The target is a YpoC-like domain-containing protein from Staphylococcus: MIDYKSQFLDLEHQLDALATKRLVGKPPSFELLDDYYHLLISYFKDINHISSIEALDDVHLIIKPFNLEERLTYILQRKHHYMGYQQMKTLKSELIKMHAAYRVRYEDDGAS

The starting design is an 81-residue minibinder: NSSEYELLSPEEKKVVDKLAKELDILLAELQNIKDNPKSSRAQMQEAMNKVDDVLEELMEYASDVGEKFYQRYVKILTEPN

Predicted structure:
């Protein structure tokens, strides 16, 4: 239903273009950075089948990158910074890779 | 290796060199915190903030140099110890 990869690529294209002009972390980038953050959190929640990220210590996560809590805290505090964008891209790439590996291992696509 | 660093003024190169030395130290400290099971989340968070602050400044001068340090940083953050 939701094509997360296509939406990430679209936002990355726009943000990376701003980065070449040194505008990521400046007002022209803020709305795009907010959109990227919301897409990232939505994706994280969807692949883990959860509705909230507020109490992650109490929830079993199917897809949990290392140092996740520290990285999410950093991202929330700095999502309007260039380094926040870099960290979000890193986390996005990890989630995509881990989710693809999980689907191959545990979700038999032979439901057909 | 087309370097934004090579295009910098001598004065700017000195700034980048200083920031790079600082990053070497901060990344070593981050690795030590990661490797120490007694480290707190607050210690990890502060170590990350220090790396990010210096790295963000370095990226303003030479993003190719900064990217190399970012890959070292990501490796520490994302790999199991």

The site on the target is mostly helical. An acidic patch of D57, E69 and E70 lies at one end, Y74 and M83 offer a largely nonpolar surface in the middle, and Q86, Q87 and T90 provide hydrogen-bonding groups alongside. Helix 2 of the binder runs from the acidic patch across the nonpolar surface. Helix 3 meets the hydrogen-bonding groups and, with the binder's tail, reaches the target's loop residues F66 and N67.

All structures and outcomes here are computed, with each judgement of binding drawn from a predicted interface and none from measurement. Each variant is compared with the reference, the best design so far, which is initially the starting design.

## Variant 1: position 54

Replacing V with I at position 54 leaves the modelled interface essentially unchanged. The position lies in helix 2, but neither side chain makes lasting contact with the target, so the extra carbon has no apparent partner there. V54 is retained.

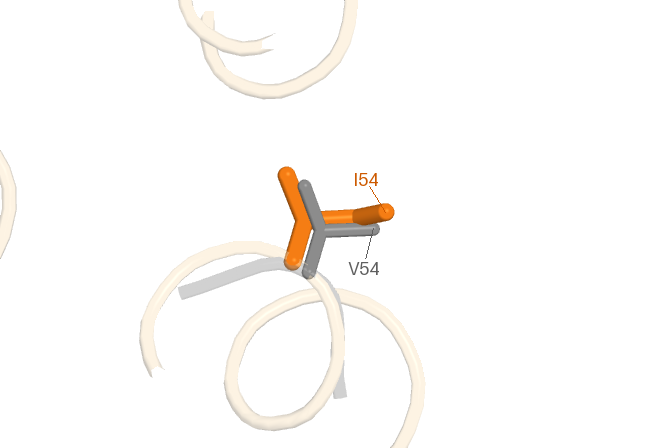
V to I at position 54, with the old side chain in gray and the new one in orange; target residues, blue in the close-ups, are too distant to be drawn here. Only one of the repeated predictions is pictured each time, with dashes for its possible hydrogen bonds; the description keeps to bonds found in a majority of the models.

## Variant 2: position 48

M to W at position 48 is expected to reduce affinity. In the reference, this helix 2 methionine rests against the target's R71 and Y74, whereas the tryptophan cannot be placed reliably. A flexible chain probably fits this space better than a rigid double ring, although the uncertain placement leaves the explanation tentative. M48 stays.

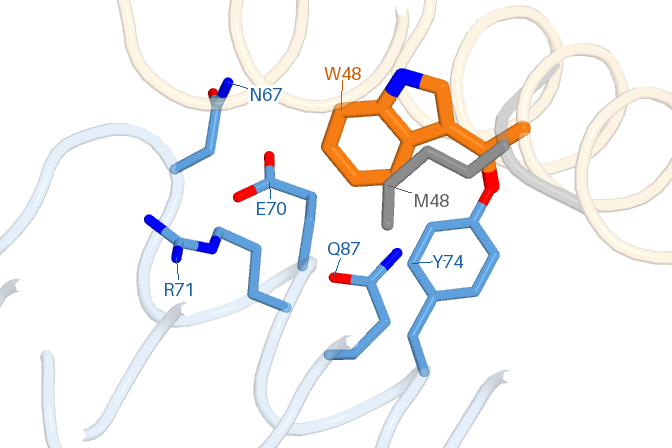
M to W at position 48, with target residues N67, E70, R71, Y74 and Q87.

## Variant 3: position 4

E to Y at position 4 makes no clear difference to predicted affinity. Neither residue engages the target consistently from this loop near the binder's N terminus. Elsewhere, the salt bridge between binder R41 and target E69 disappears without evident cost. The replacement is not carried forward.

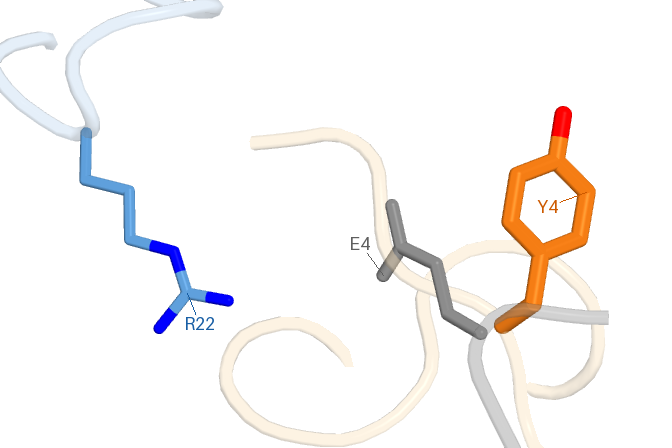
E to Y at position 4, with target residue R22.

## Variant 4: position 49

With N to I at position 49, the modelled interface improves. The asparagine in helix 2 only grazes the target's Y74 and R78, while isoleucine settles against Y74. Two hydrogen bonds also appear farther along the helix, one from binder E56 to the backbone of target M83 and one from the backbone of binder E60 to target R22. A nonpolar side chain plausibly suits the neighbourhood of the tyrosine ring better than a polar amide does. This variant becomes the reference.

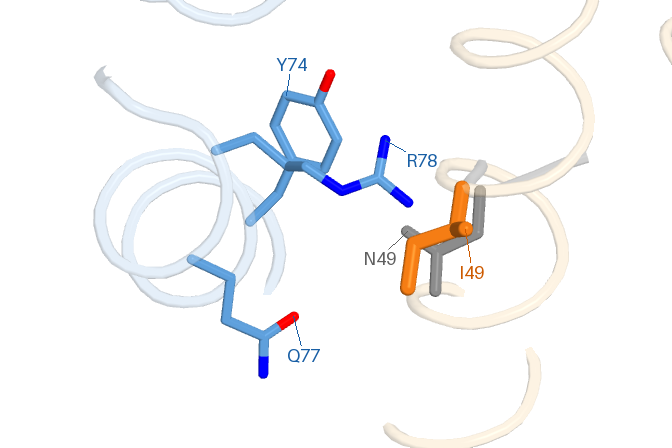
N to I at position 49, with target residues Y74, Q77 and R78.

## Variant 5: position 41

R to N at position 41 is expected to hurt binding. From the early part of helix 2, arginine forms salt bridges with the target's D57 and E69 and lies against E69 and E70. Asparagine keeps only the contact with E70. Binder Q45 gains a hydrogen bond to target Q77, but binder Q45 and M48 both lose contact with target E70, and binder E56 loses its hydrogen bond to target M83.

The likely cause is that a short, neutral side chain cannot complement the acidic patch as a long, positive one does. The reference keeps R41.

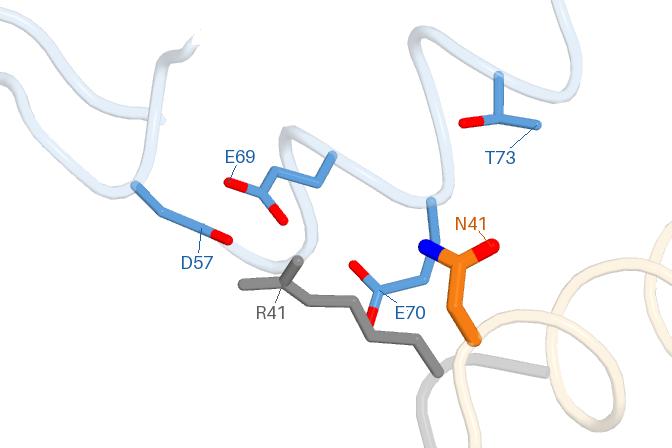
R to N at position 41, with target residues D57, E69, E70 and T73.

## Variant 6: position 56

On changing E to W at position 56, the modelled interface deteriorates sharply. The helix 2 glutamate lies along the target's Y82 and M83 and hydrogen-bonds to the M83 backbone. Tryptophan instead touches target H81 and Y82, giving up M83 altogether, and the bond between binder E60 and target R22 is also lost. The bulky ring may be unable to sit where glutamate does and so disturb the fit of this end of the helix. E56 remains in place.

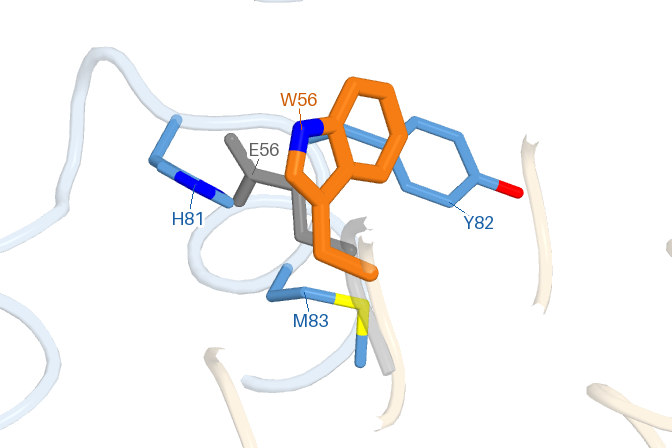
E to W at position 56, with target residues H81, Y82 and M83.

## Variant 7: position 49

I to V at position 49 is expected to leave affinity about where it is. Valine, one carbon smaller, only brushes the target's Y74 and R78, where isoleucine sits against Y74. Asparagine makes similarly faint contacts yet fares worse than isoleucine, which suggests that nonpolar character matters more here than close packing. The reference continues with I49.

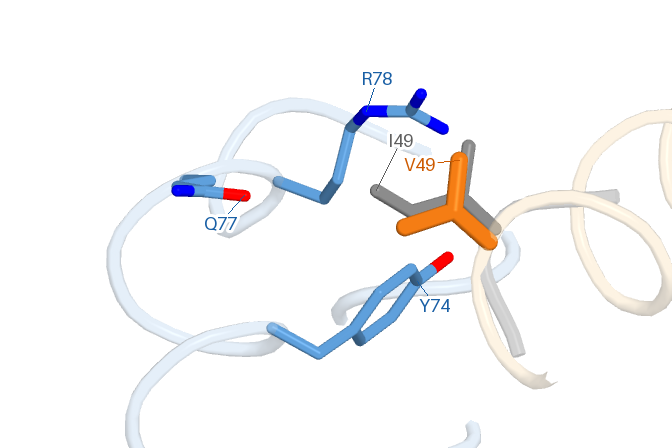
I to V at position 49, with target residues Y74, Q77 and R78.

## Variant 8: position 45

Q to V at position 45 is expected to enhance affinity. Glutamine contacts the target's E70 and T73, and valine keeps both while adding Y74. Binder M44 also gains contact with target N67. Some interactions lapse: binder M48 with target E70, binder M59 with target Y82, and the hydrogen bond from binder E56 to target M83.

Position 45 is one helical turn from binder I49, so valine probably extends a nonpolar strip facing the target's Y74 and avoids the cost of partly burying an amide. The new reference carries V45 and I49.

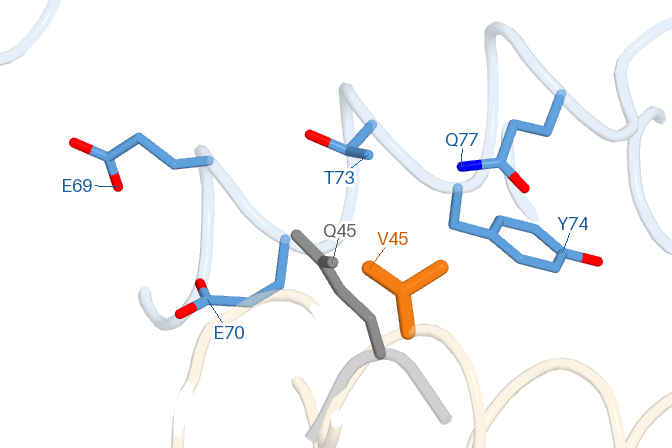
Q to V at position 45, with target residues E69, E70, T73, Y74 and Q77.

## Variant 9: position 73

Y to E at position 73 improves the modelled interface greatly. The helix 3 tyrosine both leans on the target's Q87 and hydrogen-bonds to it, while glutamate keeps only the hydrogen bond. The additions are on helix 2, where binder D52 now also bonds to Q87 and binder M59 meets the target's Y82 and M83.

A carboxylate is a good acceptor for a glutamine amide, and removing the ring may let the neighbouring helix seat more closely, although no single contact clearly accounts for the gain. E73 joins V45 and I49 in the reference.

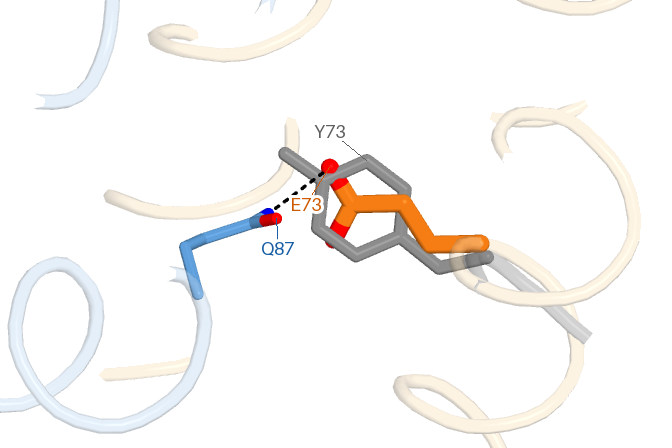
Y to E at position 73, with target residue Q87.

## Variant 10: position 52

After D to N at position 52, predicted affinity is much the same. In the middle of helix 2, asparagine preserves the hydrogen bond to target Y74 and the packing against Y74 and M83. The bond to target Q87 is lost, as is the contact between binder V45 and target Y74. Neither these interactions nor the negative charge appears essential, and D52 is kept.

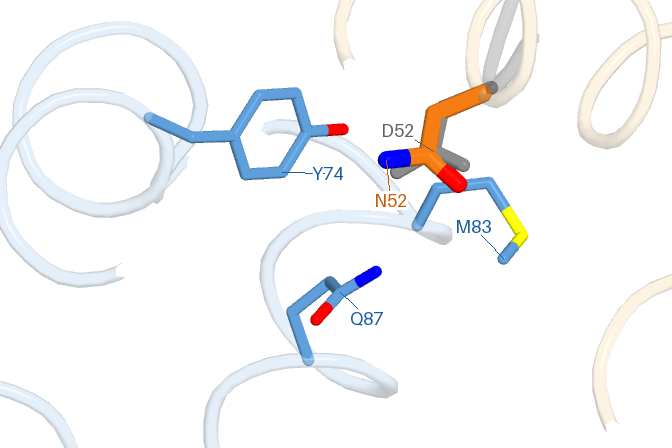
D to N at position 52, with target residues Y74, M83 and Q87.

## Variant 11: position 41

R to K at position 41 is expected neither to help nor to hurt. In the current reference, arginine forms a salt bridge with target D57 and rests on E69 and E70. Lysine does the same and adds a salt bridge to E69. Set beside the asparagine result, this points to a preference for a long, positively charged side chain, which either residue supplies. R41 stays.

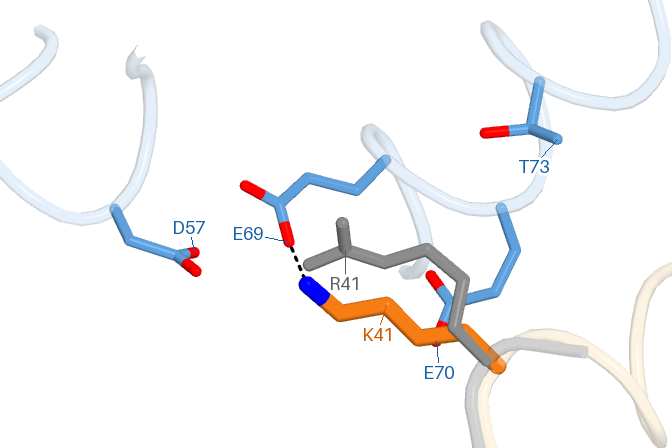
R to K at position 41, with target residues D57, E69, E70 and T73.

## Variant 12: position 80

With P to F at position 80, the modelled interface holds steady. Both residues lie against the target's F66 from the binder's C-terminal loop. The aromatic ring finds no additional partner, which may be why its greater size brings no advantage. P80 is retained.

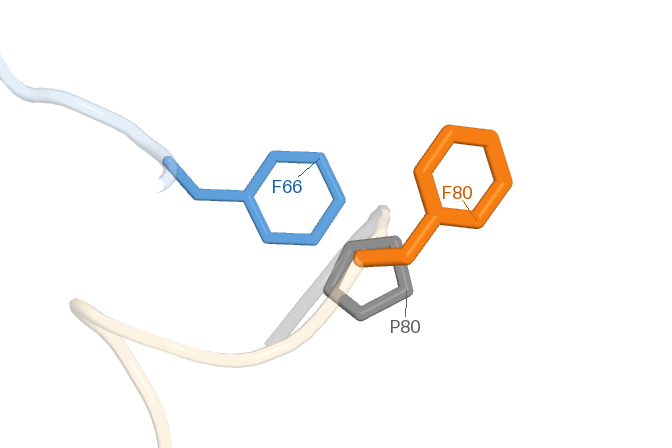
P to F at position 80, with target residue F66.

## Variant 13: position 79

E to G at position 79 has little effect on expected affinity. This loop glutamate makes only glancing contact with target F66, and glycine is similarly marginal beside F66 and N67, so the side chain seems to contribute little. A salt bridge appears between binder E60 and target R22 without a net benefit. The reference is unchanged.

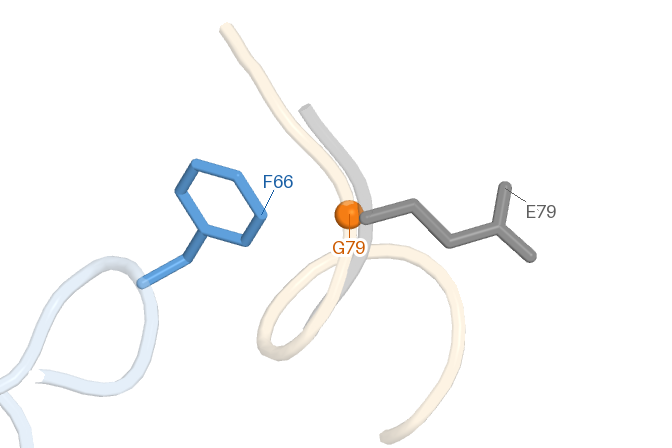
E to G at position 79, with target residue F66.

## Variant 14: position 60

Changing E to D at position 60 gives a modelled interface comparable to the reference. The backbone of this helix 2 glutamate hydrogen-bonds to the target's R22, whereas aspartate is scarcely in contact with it. That peripheral bond therefore appears to carry little weight. E60 is kept.

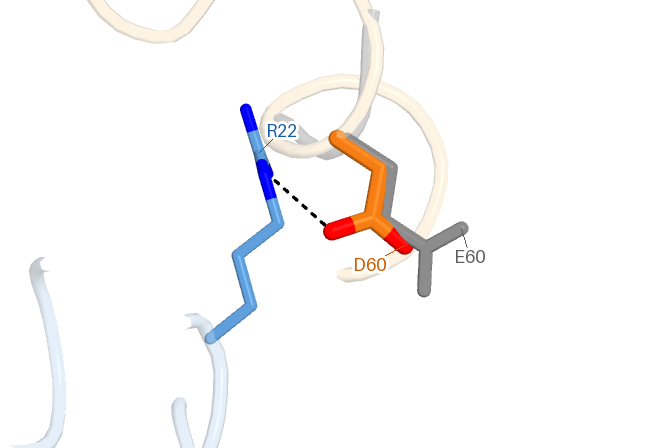
E to D at position 60, with target residue R22.

## Variant 15: position 53

D to G at position 53 is predicted to be neutral for binding. Aspartate forms a salt bridge from helix 2 to the target's R78, and glycine has no persistent contact. Surface salt bridges often add little because both charges are well solvated when apart, which could explain the tolerance here. D53 remains in the reference.

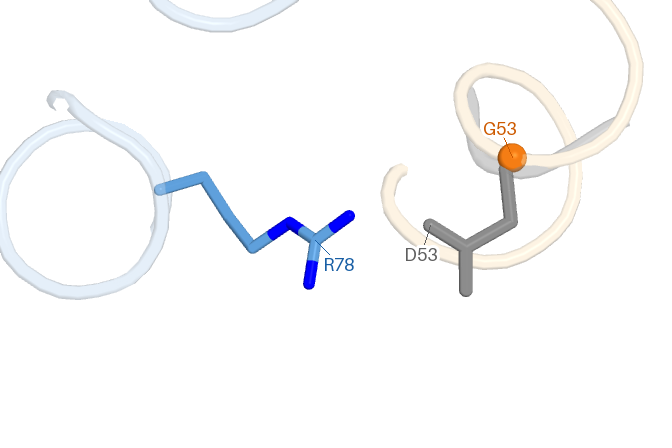
D to G at position 53, with target residue R78.

## Variant 16: position 45

V to L at position 45 leaves expected affinity about level. Leucine holds the target's T73 and Y74 but not E70, which binder M48 now touches instead. Binder I49 also loses its contact with target R78. Both aliphatic residues reach Y74 where glutamine does not, consistent with a preference for nonpolar side chains and some latitude in shape. V45 is retained.

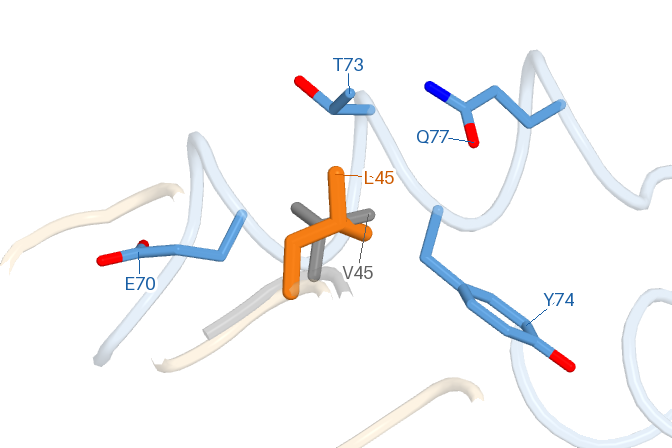
V to L at position 45, with target residues E70, T73, Y74 and Q77.

## Variant 17: position 56

For E to Q at position 56, the modelled interface neither improves nor deteriorates appreciably. In this reference, glutamate lies against the target's Y82 and M83 and hydrogen-bonds to the backbone of both. Glutamine only skims them, and binder M59 loses contact with M83. Since these losses are tolerated, the large penalty for tryptophan more likely reflects its bulk than a missing charge or hydrogen bond. E56 stays.

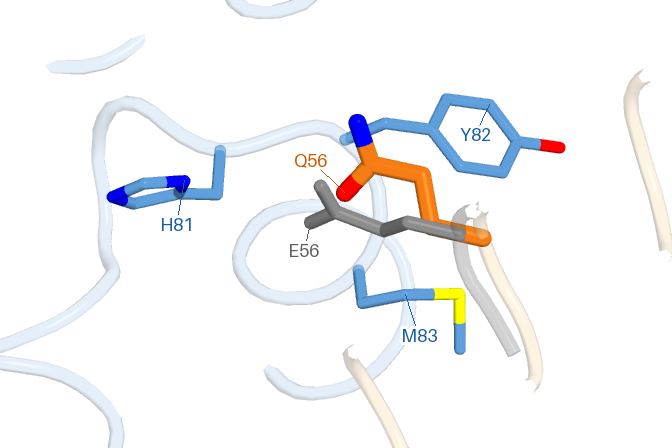
E to Q at position 56, with target residues H81, Y82 and M83.

## Final design

The best design combines Q to V at position 45, N to I at position 49 and Y to E at position 73. Its interface is predicted with confidence and is greatly improved over that of the starting design.

Its sequence is: NSSEYELLSPEEKKVVDKLAKELDILLAELQNIKDNPKSSRAQMVEAMIKVDDVLEELMEYASDVGEKFYQREVKILTEPN

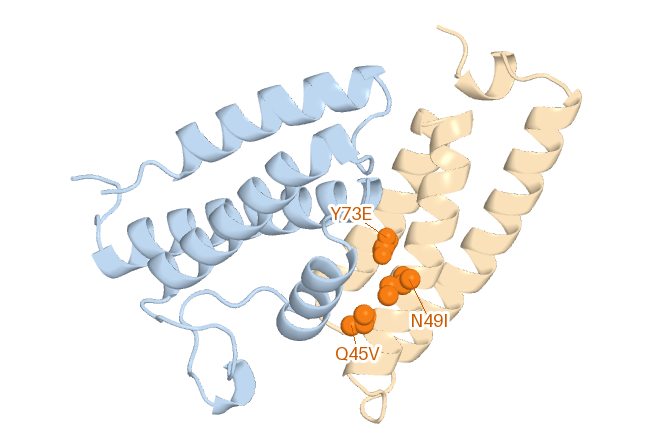
The whole final complex, with the target in pale blue, the binder in pale orange and the side chains that differ from the start as orange spheres.

## What the target wants from a binder

On binder helix 2, the predictions favor a long, positive side chain, R or K, at position 41 facing the target's acidic patch. Beside target Y74 they favor aliphatic residues: V or L at position 45 and I or V at position 49. Methionine suits position 48, and either D or N at position 52 supplies a hydrogen bond to the same tyrosine. On helix 3, glutamate is strongly preferred to tyrosine at position 73, opposite target Q87.

Binder M44, L55, M59, Y70, V74, L77 and T78 also line the modelled interface, with L55, M59 and Y70 gathered around target M83, but no variant tests them. The replacements tried at positions 4, 53, 54, 60, 79 and 80 make little difference, even when a salt bridge comes or goes.

The predictions disfavor a short, neutral residue at position 41, polar amides at positions 45 and 49, and tryptophan at position 48. They weigh most heavily against tryptophan at position 56, where the slimmer E and Q serve about equally well.